# Fitting a nanobody to the lipoyl-binding domain of the glycine cleavage H protein

A protein surface that mixes carboxylates, small nonpolar side chains and exposed strand backbone poses a problem of desolvation. Covering its nonpolar parts is favorable, but the polar groups covered with them need partners to replace the water they lose. The site examined here, on the lipoyl-binding domain of the glycine cleavage system H protein from Thermotoga maritima, was such a surface.

The target sequence was: VATVGITNHAQEQLGDVVYVDLPEVGREVKKGEVVASIESVKAAADVYAPLSGKIVEVNEKLDTEPELINKDPEGEGWLFKME

The starting nanobody (VHH) sequence was: EVQLVESGGGVVQPGGSLRLSCAASGFTISSYDMYWYRQAAGIERELIASIKKSGKTFYVDSVKGRFTISRDNSENTMYLQMNSLRAEDTGLYYCAKSTGGGERGDDGIGFTIDVWGQGTLVTVSS

Structure prediction before any mutation:
């Protein structure tokens, strides 16, 4: 099971994140496919699948606390898990 | 040519309503994520609402419950219905279009906004 998030550099480039569009659990994706999107006060970005596989969990905290992506992008700000 | 043209701005009293339009040409609006931004004097342009190609919407807290984003695919036009307007809503309102699949960056993300409109001015004053 892989935990997917964005780097600290990426969150700095985005600025203050206000919304994340997370994938449905159970979706099968291919490496390089758009899986999620992030909207910040100044930018919008797509998140690409790092591997082919199935989405098994999403970080539902981001629905109410999208700023976790800025505060802890490589920890509590994780986006989804896949296998 | 891909183009976005905003209209519907004007002067309105506090508590009033306006409906902004964002007419799209050169592409089909339902195939792309679309955004409304606003810029108050002396402040950087900031996101206020979005509508994904799926139809899913998002609003920042300062406008939630007062503004409604929508689109009419037959008119190829996005709208922003603004109710209960306040002085703080004064600014230049822009619509923006995503690329529909941004170029991939090394960080596993790709920045997506590629086209902006010219803006339409909303002034809320008594």

All structures and changes in binding described here were predicted, not measured. Residues were numbered sequentially along each chain rather than by an antibody convention. In each round a script edited the running best, initially the starting design.

## 1. K56L, F58V and T112H

With K56L, F58V and T112H in place, predicted binding fell. In the binder's CDR2, Lys56 had formed a salt bridge with target Asp21, and Phe58 had rested against target Val18 and Tyr19. In CDR3, Thr112 had hydrogen-bonded to the backbone of target Ala44 and lain against Ala45 and Asp46. The variant could not be placed reliably, so its contacts were unknown and no single edit could be blamed. All three were dropped.

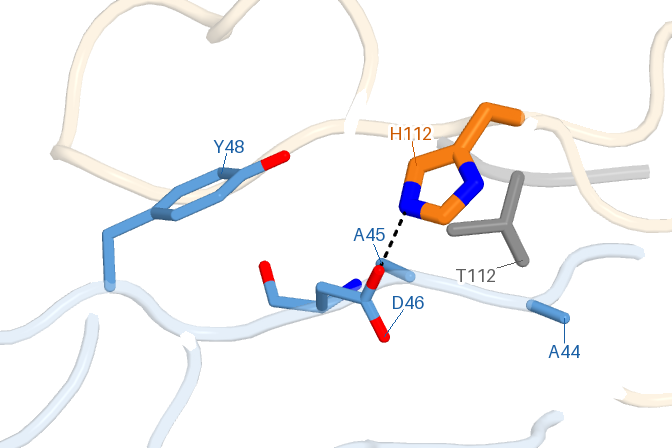
T112H is shown with target Ala44, Ala45, Asp46 and Tyr48, the old side chain in gray, the new in orange and the target residues in blue. These views use one predicted model apiece and draw its polar contacts as dashes; a bond that most other predictions lack is treated as absent in the text.

## 2. D107H and G108L

Predicted affinity after D107H and G108L stood about level with that of the running best. In CDR3, His107 lost the contact that Asp107 had made with target Ala10. Leu108 kept the glycine's backbone hydrogen bond to target Tyr48 and reached target Val4 and Pro50, while binder Ile109 lost touch with target Val47. Gains and losses may have cancelled, and neither edit was kept.

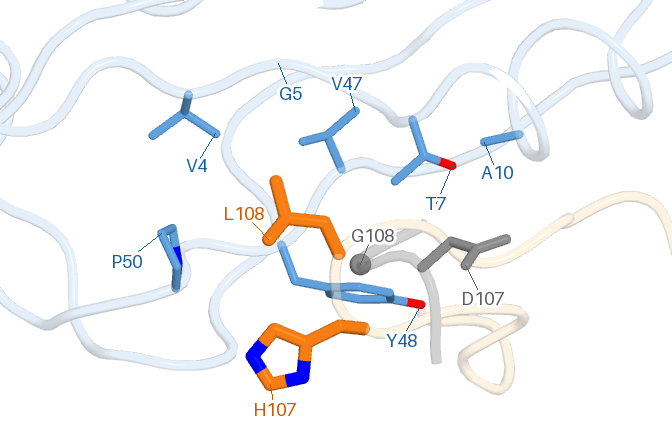
G108L and D107H are shown with target residues including Val4, Ala10, Tyr48 and Pro50.

## 3. Y35R

For Y35R, computed affinity was compromised. Tyr35, in CDR1, had packed against target Glu39 and Ala44. Although arginine can pair with glutamate, no dependable arrangement of the complex emerged. The flat ring probably suited this spot better than a flexible cation, and the tyrosine stayed.

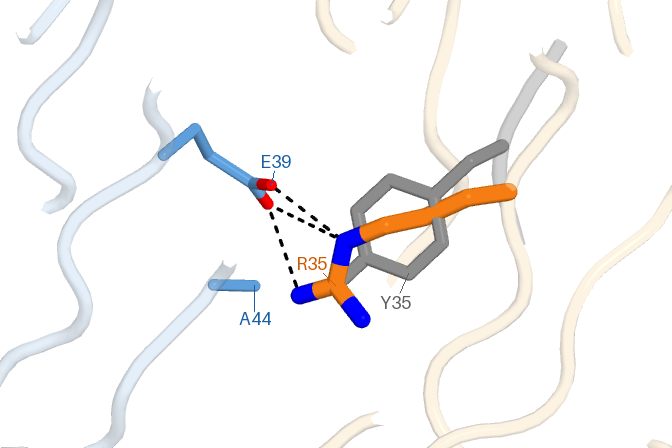
Y35R is shown with target Glu39 and Ala44.

## 4. G102L and D107M

With G102L and D107M in CDR3, modelled binding fell. The backbone of Gly102 had hydrogen-bonded to target Asp46 and Tyr48, and Asp107 had touched target Ala10. Leucine may have restricted a conformation open to glycine, but the variant's placement was uncertain and the two effects could not be separated. Both edits were discarded.

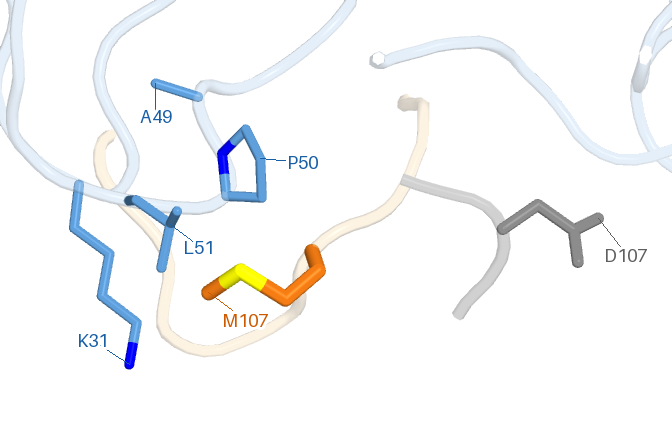
D107M is shown with target Lys31, Ala49, Pro50 and Leu51, the old binder laid onto the new pose.

## 5. G101Y, G110Y and I113D

Expected affinity after G101Y, G110Y and I113D stood far below that of the running best. In CDR3, Gly101 had grazed target Asp46 and Tyr48, Gly110 had paired backbone to backbone with Asp46, and Ile113 had covered target Ala44. No trustworthy geometry was obtained for the variant. Bulky rings may have crowded the backbone pairing, or a carboxylate may have been costly at a nonpolar contact. None of the edits was retained.

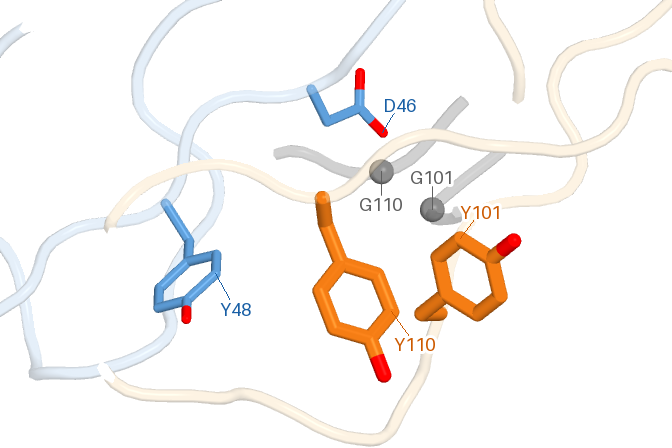
G110Y and G101Y are shown with target Asp46 and Tyr48.

## 6. F58R

F58R compromised the predicted affinity. The CDR2 phenylalanine had offered a nonpolar face to target Val18 and Tyr19, whereas the arginine variant had no well-defined position on the target. Taken with round 1, where valine stood here among other edits, this suggested that the patch preferred an aromatic partner. Phe58 remained.

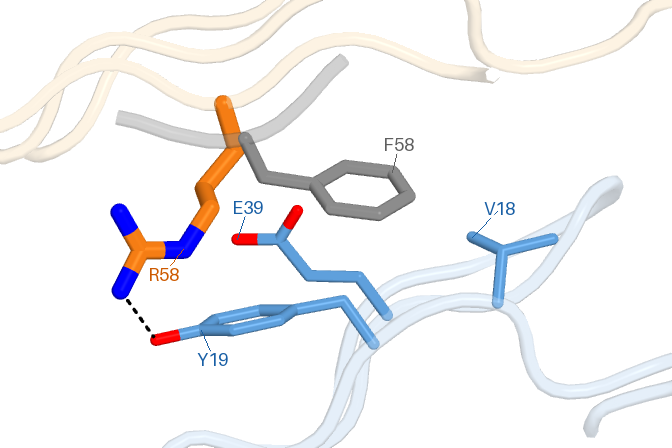
F58R is shown with target Val18, Tyr19 and Glu39.

## 7. G101N and I113A

With G101N and I113A in place, computed binding stayed about level. In CDR3, Asn101 made a backbone hydrogen bond to target Tyr48, and Ala113 exchanged packing on target Ala44 for a backbone hydrogen bond to it. In the binder's framework, Tyr37 gained contacts with target Ala43 and Ala44, and Glu44 formed a salt bridge with target Lys42. However, binder Ile109 withdrew from target Ala10, and binder Phe111 from target Ala43 and Ala45. The lost packing apparently offset the gains, and the starting design remained the running best.

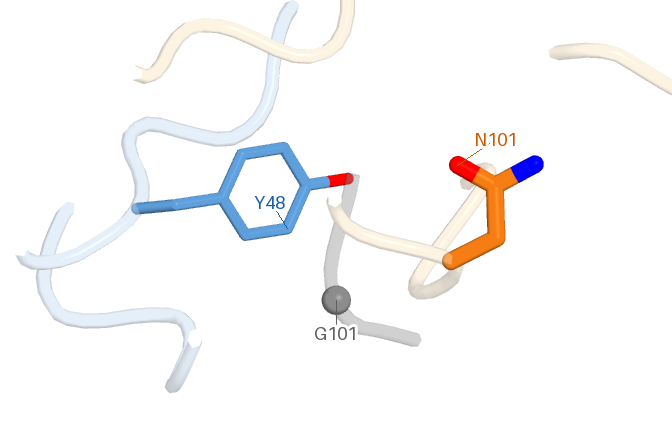
G101N is shown with target Tyr48, the old binder superimposed on the new pose.

## 8. R104I, G105P and F111M

Predicted affinity after R104I, G105P and F111M stood above that of the running best. In CDR3, Ile104 kept the arginine's contact with target Tyr48 and added Gly32, while Pro105 settled against Tyr48 where glycine had made no lasting contact. Met111 touched only target Leu14, whereas phenylalanine had also reached Gln13, Ala43 and Ala45. Binder Thr112 gained packing on target Ala44.

Nonpolar cover for the tyrosine ring, together with a loop stiffened by proline, was a plausible explanation, although no edit was tested alone. All three were carried forward.

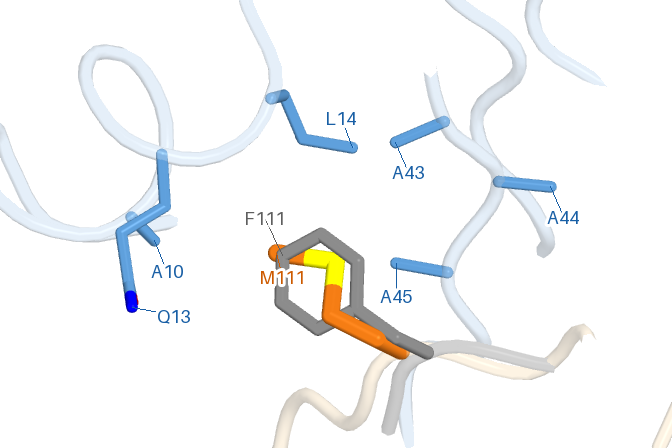
F111M is shown with target residues including Gln13, Leu14, Ala43 and Ala45.

## 9. I109W

For I109W, modelled affinity was greatly improved. In the running best, Ile109 of CDR3 had contacted target Ile6, Ala10, Ala45 and Val47, yet tryptophan packed steadily only against Ala10, in a helix. The contacts alone therefore did not explain the gain. The broad, rigid indole may have covered the helix surface more effectively. As the sole edit, I109W earned the credit and was kept.

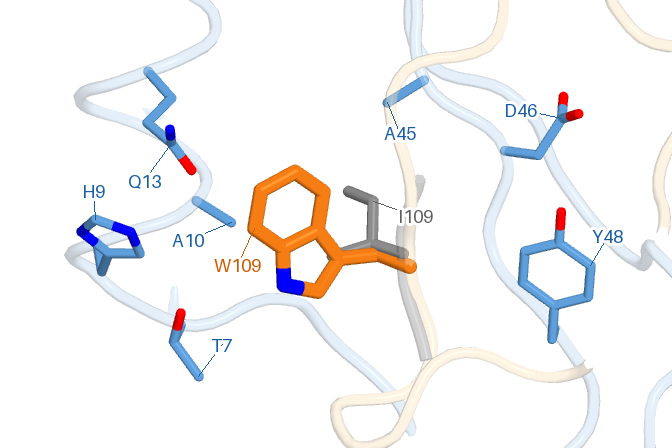
I109W is shown with target residues including His9, Ala10, Gln13 and Ala45.

## 10. S50H, K56Q and G101H

With S50H, K56Q and G101H in place, predicted binding fell sharply. In CDR2, His50 preserved the serine's hydrogen bond to target Glu39 and added packing on Tyr19 and Glu39. Gln56 hydrogen-bonded to target Tyr19 in place of the salt bridge to Asp21, and binder Lys52 lost its contacts with target Asp21 and Ser37. His101, in CDR3, merely brushed target Val34.

New contacts elsewhere in CDR3 did not compensate, nor did relief of the like-charge approach between binder Asp33 and target Asp46. Depriving Asp21 of its lysine neighbors was a possible cause, though not an isolated one. The edits were rejected.

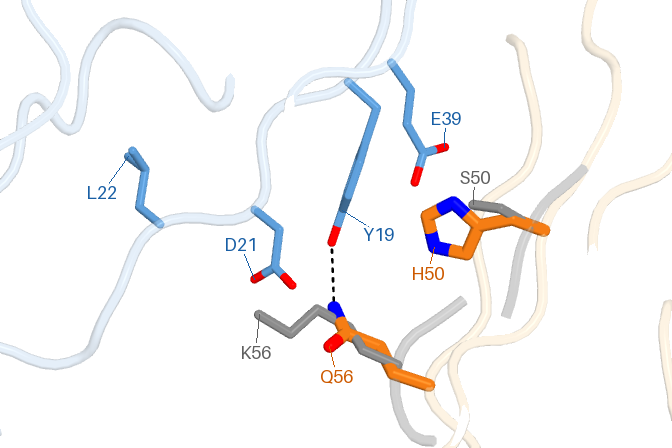
S50H and K56Q are shown with target Tyr19, Asp21, Leu22 and Glu39.

## 11. T112M

Computed affinity after T112M stood far below that of the running best. Thr112 of CDR3 had lain along target Ala44, Ala45 and Asp46, pairing with the backbone of Ala44 and hydrogen-bonding to Asp46. The variant could not be positioned with confidence. Methionine lacks both the hydroxyl and the strand-favoring β-branch, as did histidine in round 1, so either feature may have mattered. Threonine was retained.

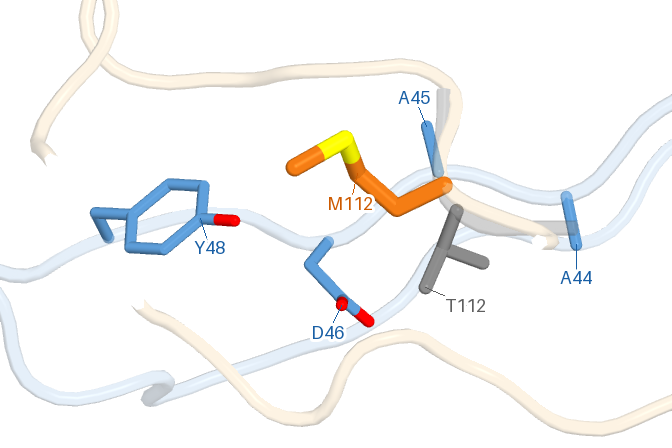
T112M is shown with target Ala44, Ala45, Asp46 and Tyr48.

## 12. S31N, T57I and G101R

Together, S31N, T57I and G101R compromised the expected affinity. Binder positions 31 in CDR1 and 57 in CDR2 made no persistent target contact before or after. In CDR3, Arg101 packed against target Glu33, where glycine had only skimmed Val34, Asp46 and Tyr48. Binder Trp109 and Met111 gained contacts with target Val47 and Ala43, respectively. These additions did not account for the decline, and the set was dropped.

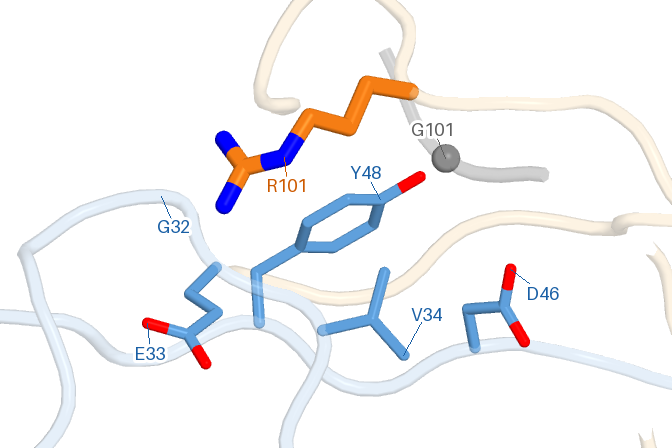
G101R is shown with target Gly32, Glu33, Val34, Asp46 and Tyr48.

## 13. T99I and G101R

With T99I and G101R in CDR3, modelled binding stayed about level. Ile99, like the threonine, scarcely reached target Asp46. Arg101 hydrogen-bonded to the backbone of target Gly32 and lay against Gly32, Glu33 and Tyr48, while binder Trp109 gained contact with target His9. The cost of ordering and desolvating arginine may have absorbed the benefit. The running best was unchanged.

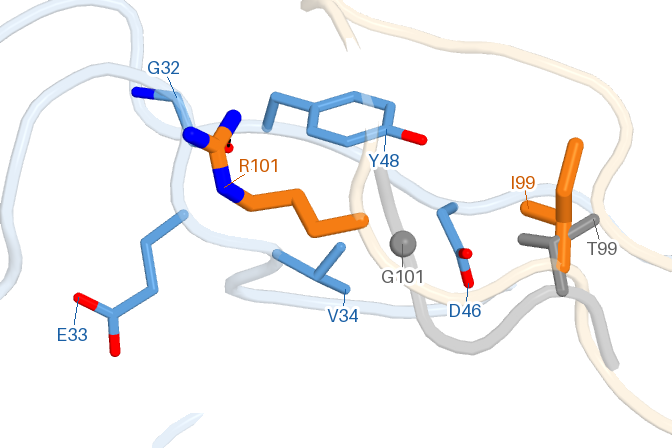
G101R and T99I are shown with target Gly32, Glu33, Val34, Asp46 and Tyr48.

## 14. S31N and T57I

Predicted affinity after S31N and T57I stood slightly above that of the running best. Neither the CDR1 nor the CDR2 position engaged the target steadily in either form, so contacts offered no explanation. Both edits were kept. Round 12 had differed only by G101R, which implicated the arginine in that decline, although it had been tolerated alongside T99I.

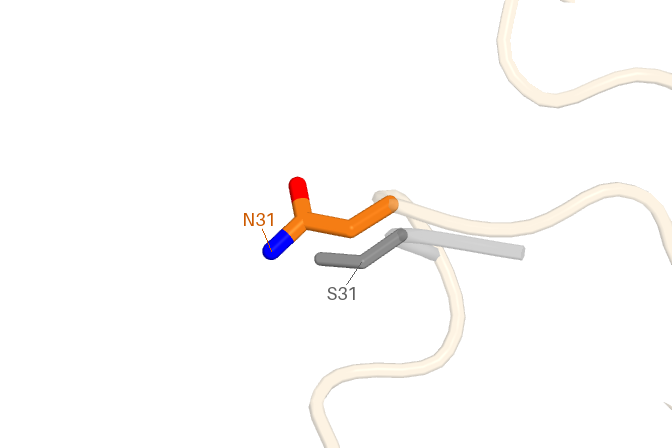
S31N is shown with no target residue near enough to be drawn.

## The resulting design and the preferences of the site

The overall best design carried S31N, T57I, R104I, G105P, I109W and F111M. Its predicted binding was far better than that of the starting design, and its interface was modelled with moderate confidence.

Its sequence was: EVQLVESGGGVVQPGGSLRLSCAASGFTISNYDMYWYRQAAGIERELIASIKKSGKIFYVDSVKGRFTISRDNSENTMYLQMNSLRAEDTGLYYCAKSTGGGEIPDDGWGMTIDVWGQGTLVTVSS

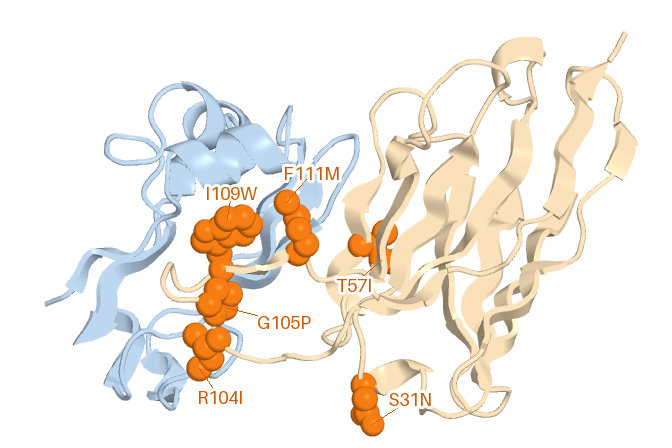
The whole final complex is shown with the target in pale blue, the binder in pale orange and the side chains that differ from the start as orange spheres.

The predictions favored a CDR3 running along the target strand from Ala44 to Tyr48, held by backbone hydrogen bonds from binder Gly102, Gly108, Gly110 and Thr112. The clearest side-chain preferences were for a compact, hydroxyl-bearing threonine at 112 and a large aromatic tryptophan at 109, against target His9 and Ala10. The nonpolar Ile104, Pro105 and Met111 were favored as a group.

Elsewhere, the predictions favored keeping aromatic rings at binder positions 35, against target Glu39 and Ala44, and 58, against target Val18 and Tyr19. The best design also retained Ser50 and Lys52 as partners for target Glu39, and Lys56 for target Asp21, although none was tested alone. The framework contacts of Tyr37 with target Lys42 and Leu47 with target Val41 went unedited.

The predictions argued against arginine at binder positions 35 and 58 and methionine at 112. Less directly, they disfavored removing the charge at 56 or adding bulk at 102 and 110, and no variant with a side chain at 101 improved on the running best. Added contacts alone were a poor guide to predicted binding, which was strongest when backbone pairing and salt bridges were preserved and the nonpolar surface of CDR3 was reshaped around them.